Side-chain replacements in a minibinder against a YgjP-like metallopeptidase

A leucine on one helix of the target, a YgjP-like metallopeptidase domain-containing protein, stands out at this site, because aromatic and aliphatic side chains of the starting 78-residue minibinder gather around it. All structures and binding effects described here are computed, and none is measured.

Target sequence: MTWADKDEFKACVHDWAKKLNVEVNHLSLRPMNNKWASCSTNGNLNYNTELLALERDLVEYVIVHELLHFSVPNHGKLWKVLMEAHLGDYQVLEARLKKTGLQDDPIQRGSDL

Starting binder: QPPPEERYSDELLEMVGEAALNLRRENGKKINAESMLRELFREAFREELSPEQYKRLYRRFKKVIKKTGLDKYLKEYQ

That leucine is target Leu78. It meets Tyr8 in a binder loop, Leu12 in binder helix 1, and Ala44 and Phe45 in binder helix 2. Helix 1 also sets Met15 against target Leu20 and Leu82, while its Asn22 and Leu23 reach target Ala85. On helix 2, Leu40 rests on target Val81 and Glu47 forms a salt bridge with target Lys77. Each variant is built on and compared with the baseline, the best design so far.

Variant 1. E11H/E14S scores below the starting design. On binder helix 1, Glu11 only grazes target Asn21, and Glu14 has no lasting partner. Both negative charges go and the variant cannot be placed reliably on the target, a result these sparse contacts do not explain.

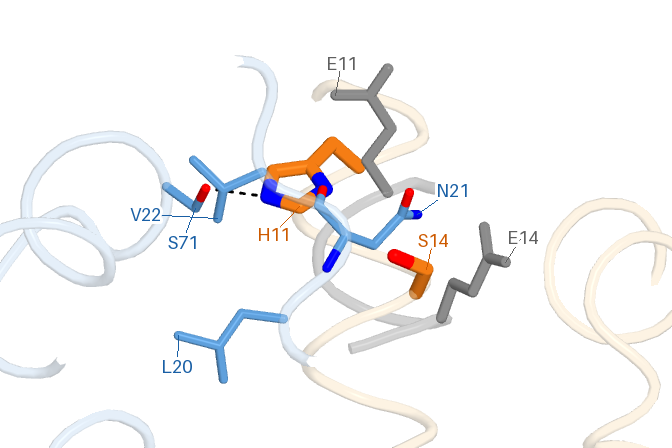
E11H/E14S near target Leu20, Asn21 and Ser71, with old side chains gray, new ones orange and target residues blue. Each close-up shows one of several predicted models, with close polar atoms joined by dashes; the discussion ignores those that don't recur across predictions.

Variant 2. With M15R/L40M, the modelled interaction gets weaker. Binder Met15 lies against target Leu20 and Leu82, and binder Leu40 against target Val81. No dependable pose emerges, but placing a charged arginine against two leucines is a plausible cost.

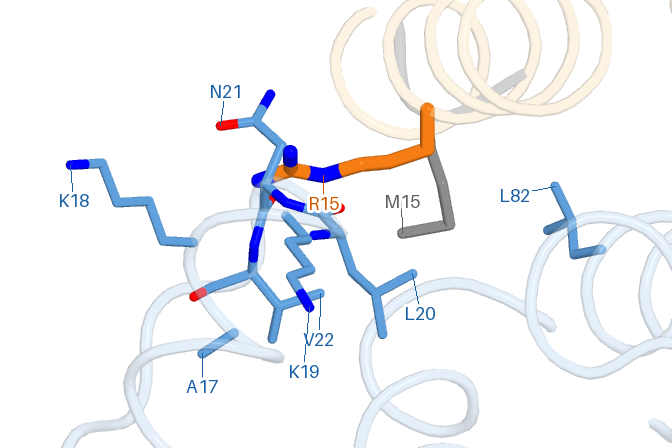
M15R laid onto the baseline pose, near target Leu20 and Leu82.

Variant 3. N22D/E43R is expected to be a weaker binder, so the starting design remains the baseline. Binder Asn22 hydrogen-bonds to the backbone of target Ala85, while binder Glu43 brushes target Lys77 and Val81. The new arrangement is uncertain, though aspartate lacks the amide's hydrogen-bond donor and arginine adds bulk.

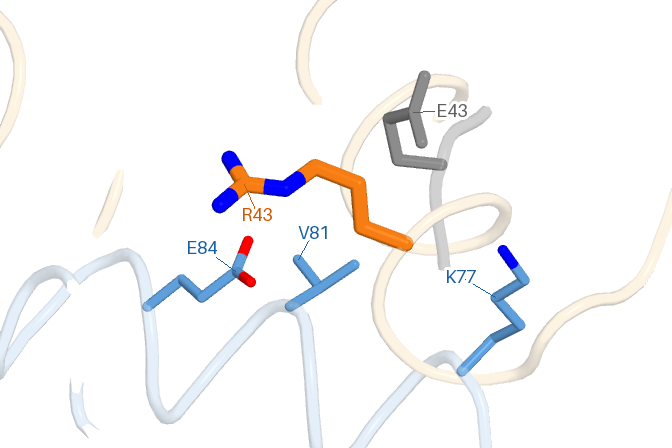
E43R superimposed on the baseline pose, beside target Lys77, Val81 and Glu84.

Variant 4. E11R/E18I scores above the starting design and becomes the baseline. Both helix 1 glutamates had only glancing contacts. Binder Arg11 now hydrogen-bonds to the backbone of target Asn21 and forms a salt bridge with target Glu23, as suits a long, positive side chain rich in donors. Binder Ile18 leans on target Asn21, and binder Met15 gains contact with target Ser71. Either replacement, or both, may account for the gain.

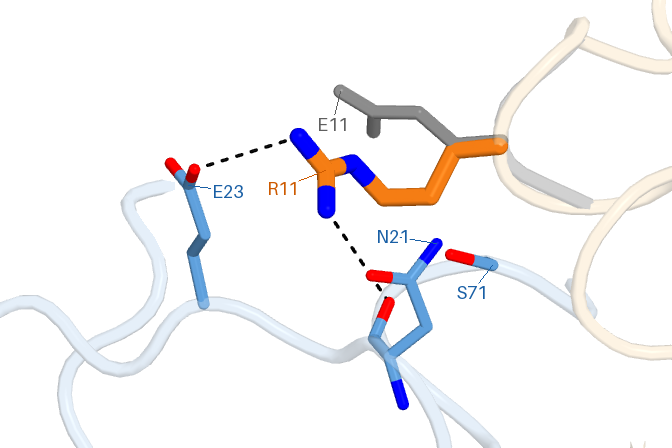
E11R with target Asn21, Glu23 and Ser71.

Variant 5. R11E/L12V scores far below the new baseline, and its placement is unresolved. Glutamate at binder position 11 cannot supply arginine's hydrogen bond and may repel target Glu23. Valine also shortens binder Leu12, which in the baseline spans target Ser71, Val72 and Leu78.

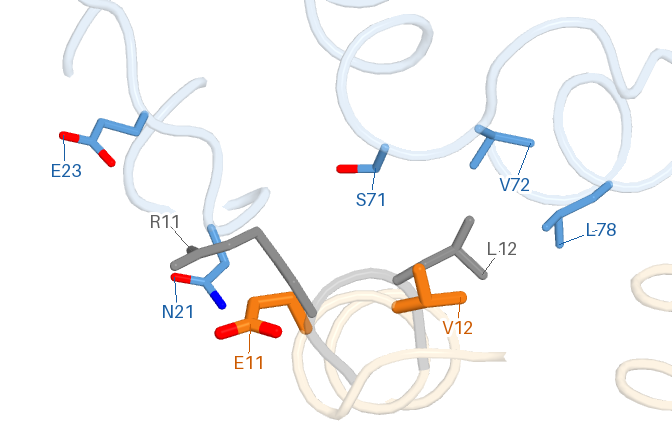
R11E/L12V among target Asn21, Glu23, Val72 and Leu78.

Variant 6. R11K/E14M makes the modelled interaction much weaker. Lysine keeps the charge of binder Arg11 but lacks its flat, branched hydrogen-bonding group. Methionine gives up the hydrogen bond that binder Glu14 now makes to target Asn21. Without a trustworthy pose, both remain possible causes.

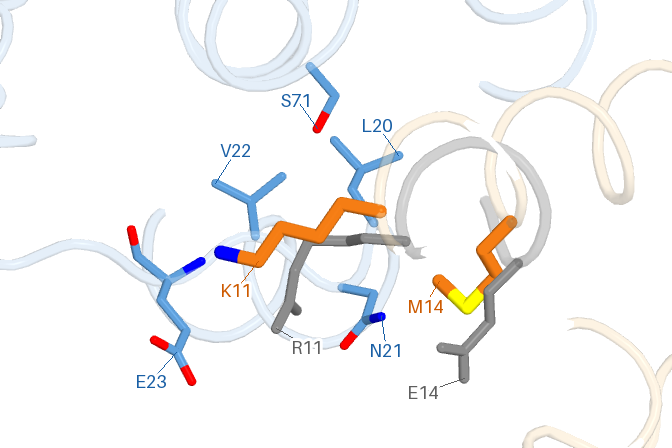
R11K/E14M near target Asn21, Glu23 and Ser71.

Variant 7. L12S/E43Y is expected to be a much weaker binder. Serine offers little of the surface that binder Leu12 lays against target Val72 and Leu78, and tyrosine puts a large ring where binder Glu43 rests on target Val81. Either could spoil the fit, and the prediction settles on no clear complex.

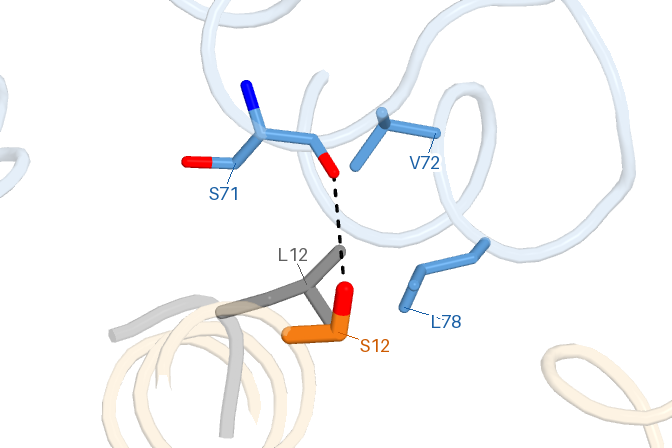
L12S beside target Ser71, Val72 and Leu78.

Variant 8. For E14L/F45Y, the modelled interaction gets far weaker. Leucine cannot keep the hydrogen bond from binder Glu14 to target Asn21. Binder Phe45 sits against target Leu78, where an added hydroxyl might be buried without a partner, although the variant's own contacts are undetermined.

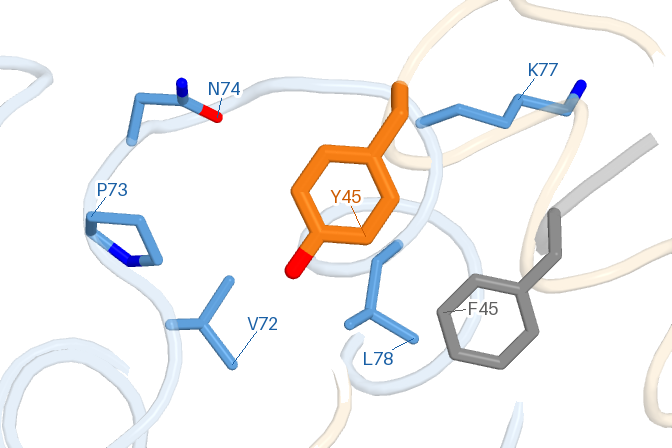
F45Y laid onto the baseline pose, near target Val72, Pro73 and Leu78.

Variant 9. R11M/L12F scores far below the baseline and yields no reliable pose. Methionine cannot reproduce the polar links from binder Arg11 to target Asn21 and Glu23. A rigid phenyl ring may also crowd the space that binder Leu12 fills beside target Val72 and Leu78.

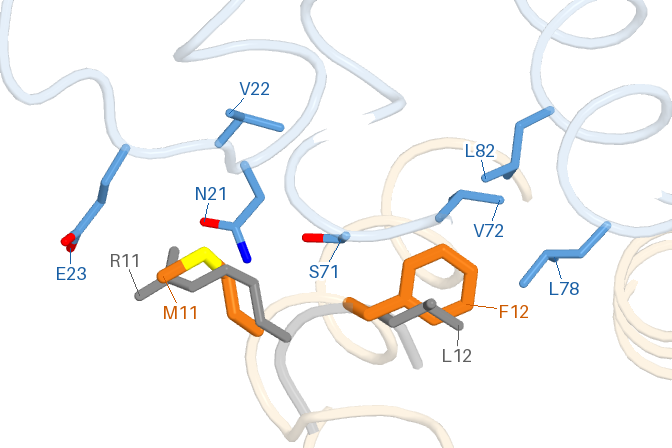
R11M/L12F superimposed on the baseline pose, with target Asn21, Glu23, Val72 and Leu78.

Variant 10. A19V/A44E is expected to bind far more weakly. Binder Ala19 touches target His86, and binder Ala44 nestles against target Leu78 and Val81. Contact through a methyl group implies a close approach, so larger side chains may not fit, though no firm pose confirms this.

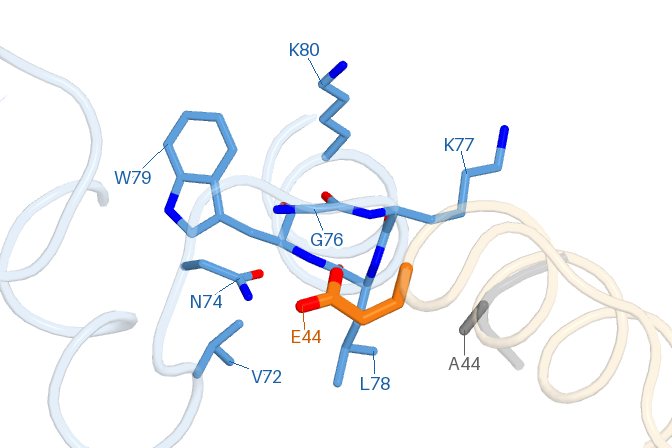
A44E overlaid on the baseline pose, near target Val72, Lys77 and Leu78.

Variant 11. With L40N/A44F, the modelled interaction gets much weaker, and the binder's position is unclear. Both replacements lie on helix 2, facing target Val81. Asparagine makes a nonpolar contact polar, while phenylalanine probably needs more room than Ala44 has beside target Leu78.

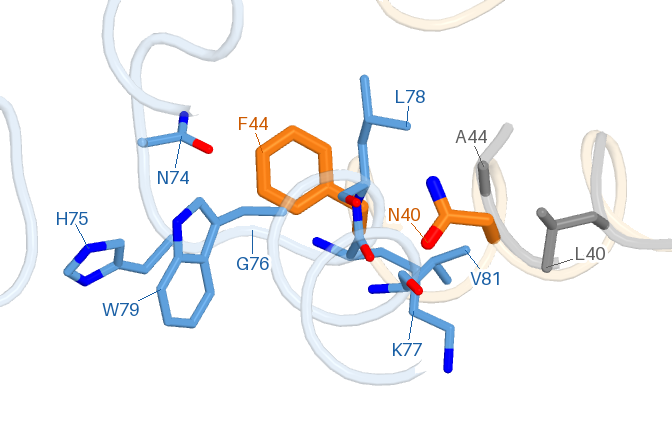
L40N/A44F laid onto the baseline pose, with target Lys77, Leu78 and Val81.

Variant 12. E14T/E43M scores far below the baseline, with no settled placement. Threonine may be too short to keep the bond from binder Glu14 to target Asn21, and it favors helices less. Methionine could in principle replace binder Glu43 against target Val81, so that contact explains little.

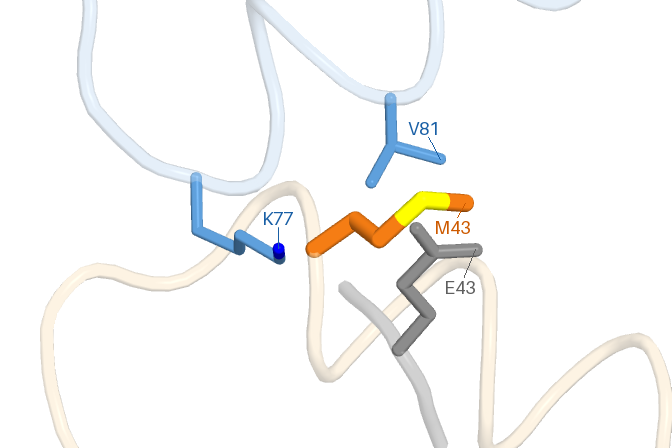
E43M beside target Lys77 and Val81.

Variant 13. A much weaker binder is expected from R11L/E43V. Leucine cannot form the bonds of binder Arg11 to target Asn21 and Glu23, and valine at binder position 43 has less reach toward target Val81. The resulting geometry is uncertain, and the two costs cannot be separated.

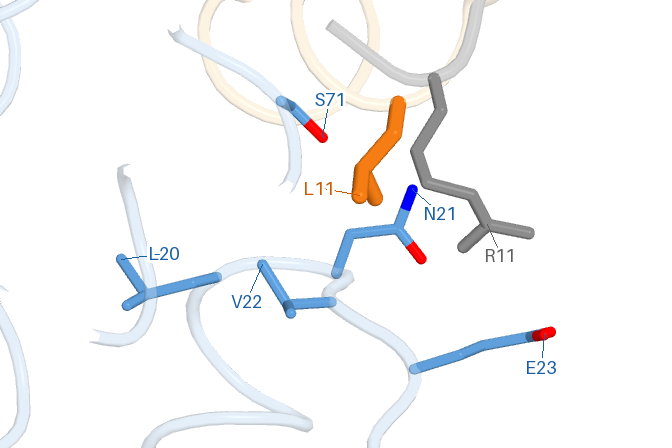
R11L overlaid on the baseline pose, near target Asn21, Glu23 and Ser71.

Variant 14. A19G/A44I greatly weakens the modelled interaction and leaves no credible pose. Glycine removes the methyl group that meets target His86 and may loosen binder helix 1. Isoleucine adds branched bulk against target Leu78 and Val81, again consistent with limited room at binder position 44.

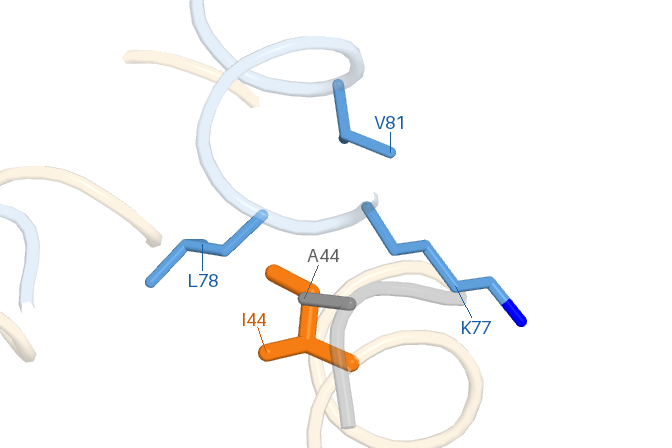
A44I with target Lys77, Leu78 and Val81.

Variant 15. R11Y/I18F scores far below the baseline. Binder Arg11 and Ile18 both engage Asn21 in a target loop. Two aromatic rings may fit poorly there, and tyrosine cannot form a salt bridge with target Glu23, but where the rings would sit is unresolved.

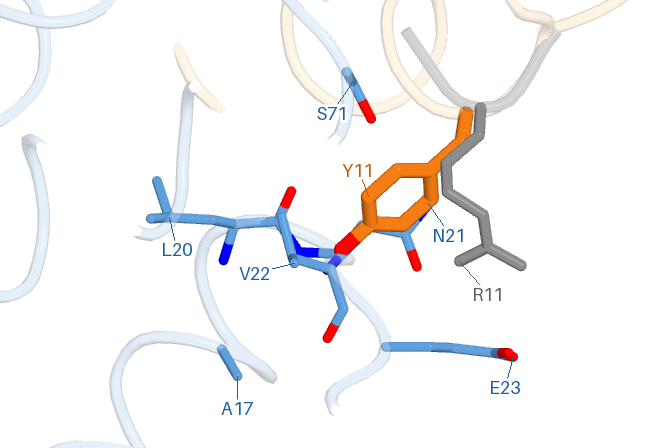
R11Y superimposed on the baseline pose, near target Asn21, Glu23 and Ser71.

Variant 16. E43V/A44Y is expected to be a far weaker binder, leaving variant 4 as the baseline. Both original helix 2 residues contact target Val81, and the variant cannot be positioned with confidence. Every enlargement of binder Ala44 fares badly, which suggests crowding, although each comes with a second replacement.

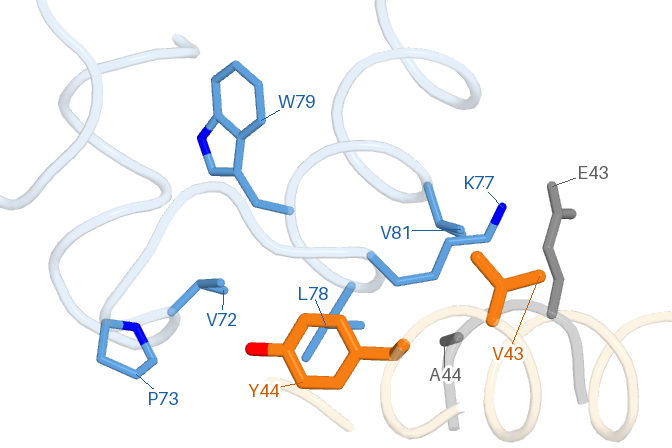
E43V/A44Y laid onto the baseline pose, with target Lys77, Leu78 and Val81.

Variant 17. With L12E/I18L, the modelled interaction gets much stronger, and both replacements enter the baseline. Binder Glu12 keeps leucine's contacts with target Val72 and Leu78, presumably through its methylene groups, but no longer touches target Ser71. Binder Leu18 meets target Leu20 instead of Asn21. Meanwhile, binder Arg11 loses its salt bridge to target Glu23, settles against target Asn21, and gains hydrogen bonds to target Ser71 and the Leu20 backbone. This rearrangement may underlie the gain, but neither replacement is tested alone.

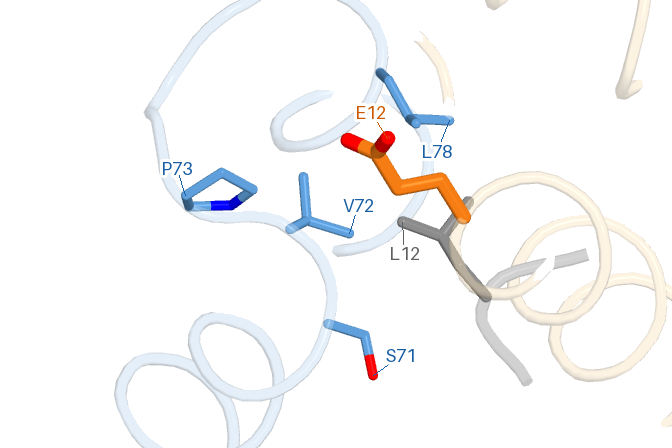
L12E among target Ser71, Val72, Pro73 and Leu78.

Variant 18. L18I/E43K scores above variant 17 and is carried forward. Binder Ile18 touches both Leu20 and Asn21 of the target. Binder Lys43 rests on target Val81 as glutamate did, suggesting that this contact uses the carbon chain whatever the charge. Binder Asn22 gains a hydrogen bond to the backbone of target Lys19, while binder Arg11 gives up its bond to target Leu20 and its packing against target Asn21. These mixed changes do not show which replacement helps.

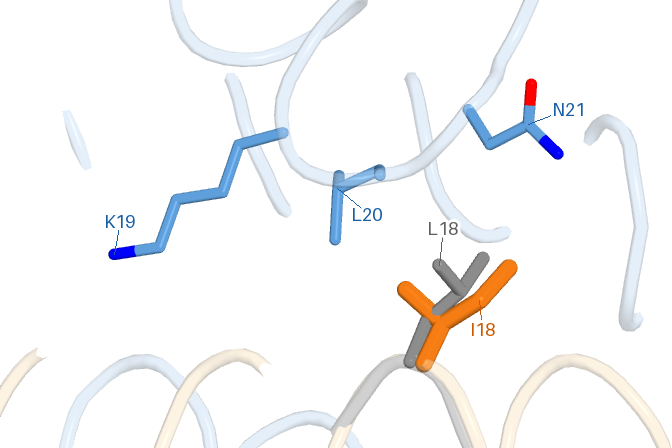
L18I beside target Lys19, Leu20 and Asn21.

Variant 18 is the best design overall. It carries E11R/L12E/E18I/E43K, scores far above the start and has a confidently predicted interface.

Final binder: QPPPEERYSDRELEMVGIAALNLRRENGKKINAESMLRELFRKAFREELSPEQYKRLYRRFKKVIKKTGLDKYLKEYQ

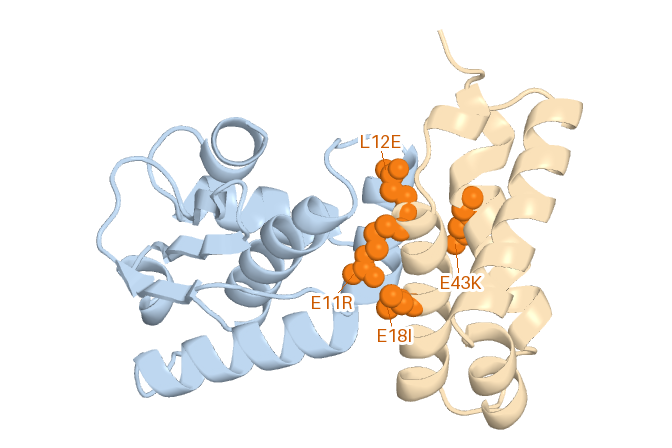
The final complex, with the target pale blue, the binder pale orange and side chains that differ from the start as orange spheres.

The predictions favor a binder that covers target Leu78 and Val81 with closely fitted carbon surface. Here that means aromatic Tyr8 and Phe45, a small Ala44, and flexible, charge-tipped chains at Glu12 and Lys43. Along binder helix 1, nonpolar Met15 and Ile18 cover target Leu20, and Leu23 meets target Ala85.

Around this patch, the predictions favor polar side chains. Binder Arg11 hydrogen-bonds to target Ser71 and the Asn21 backbone, and every variant replacing it scores far lower, even though its salt bridge to target Glu23 is dispensable. Binder Asn22 bonds to the target backbone, while binder Glu26 and Glu47 pair with target Lys19 and Lys77, respectively.

Because all replacements come in pairs, the warnings are inferences. On the binder, the predictions argue against enlarging Ala44, giving up Arg11 or Glu14, putting a charge at position 15, or using a short or aromatic side chain at position 12.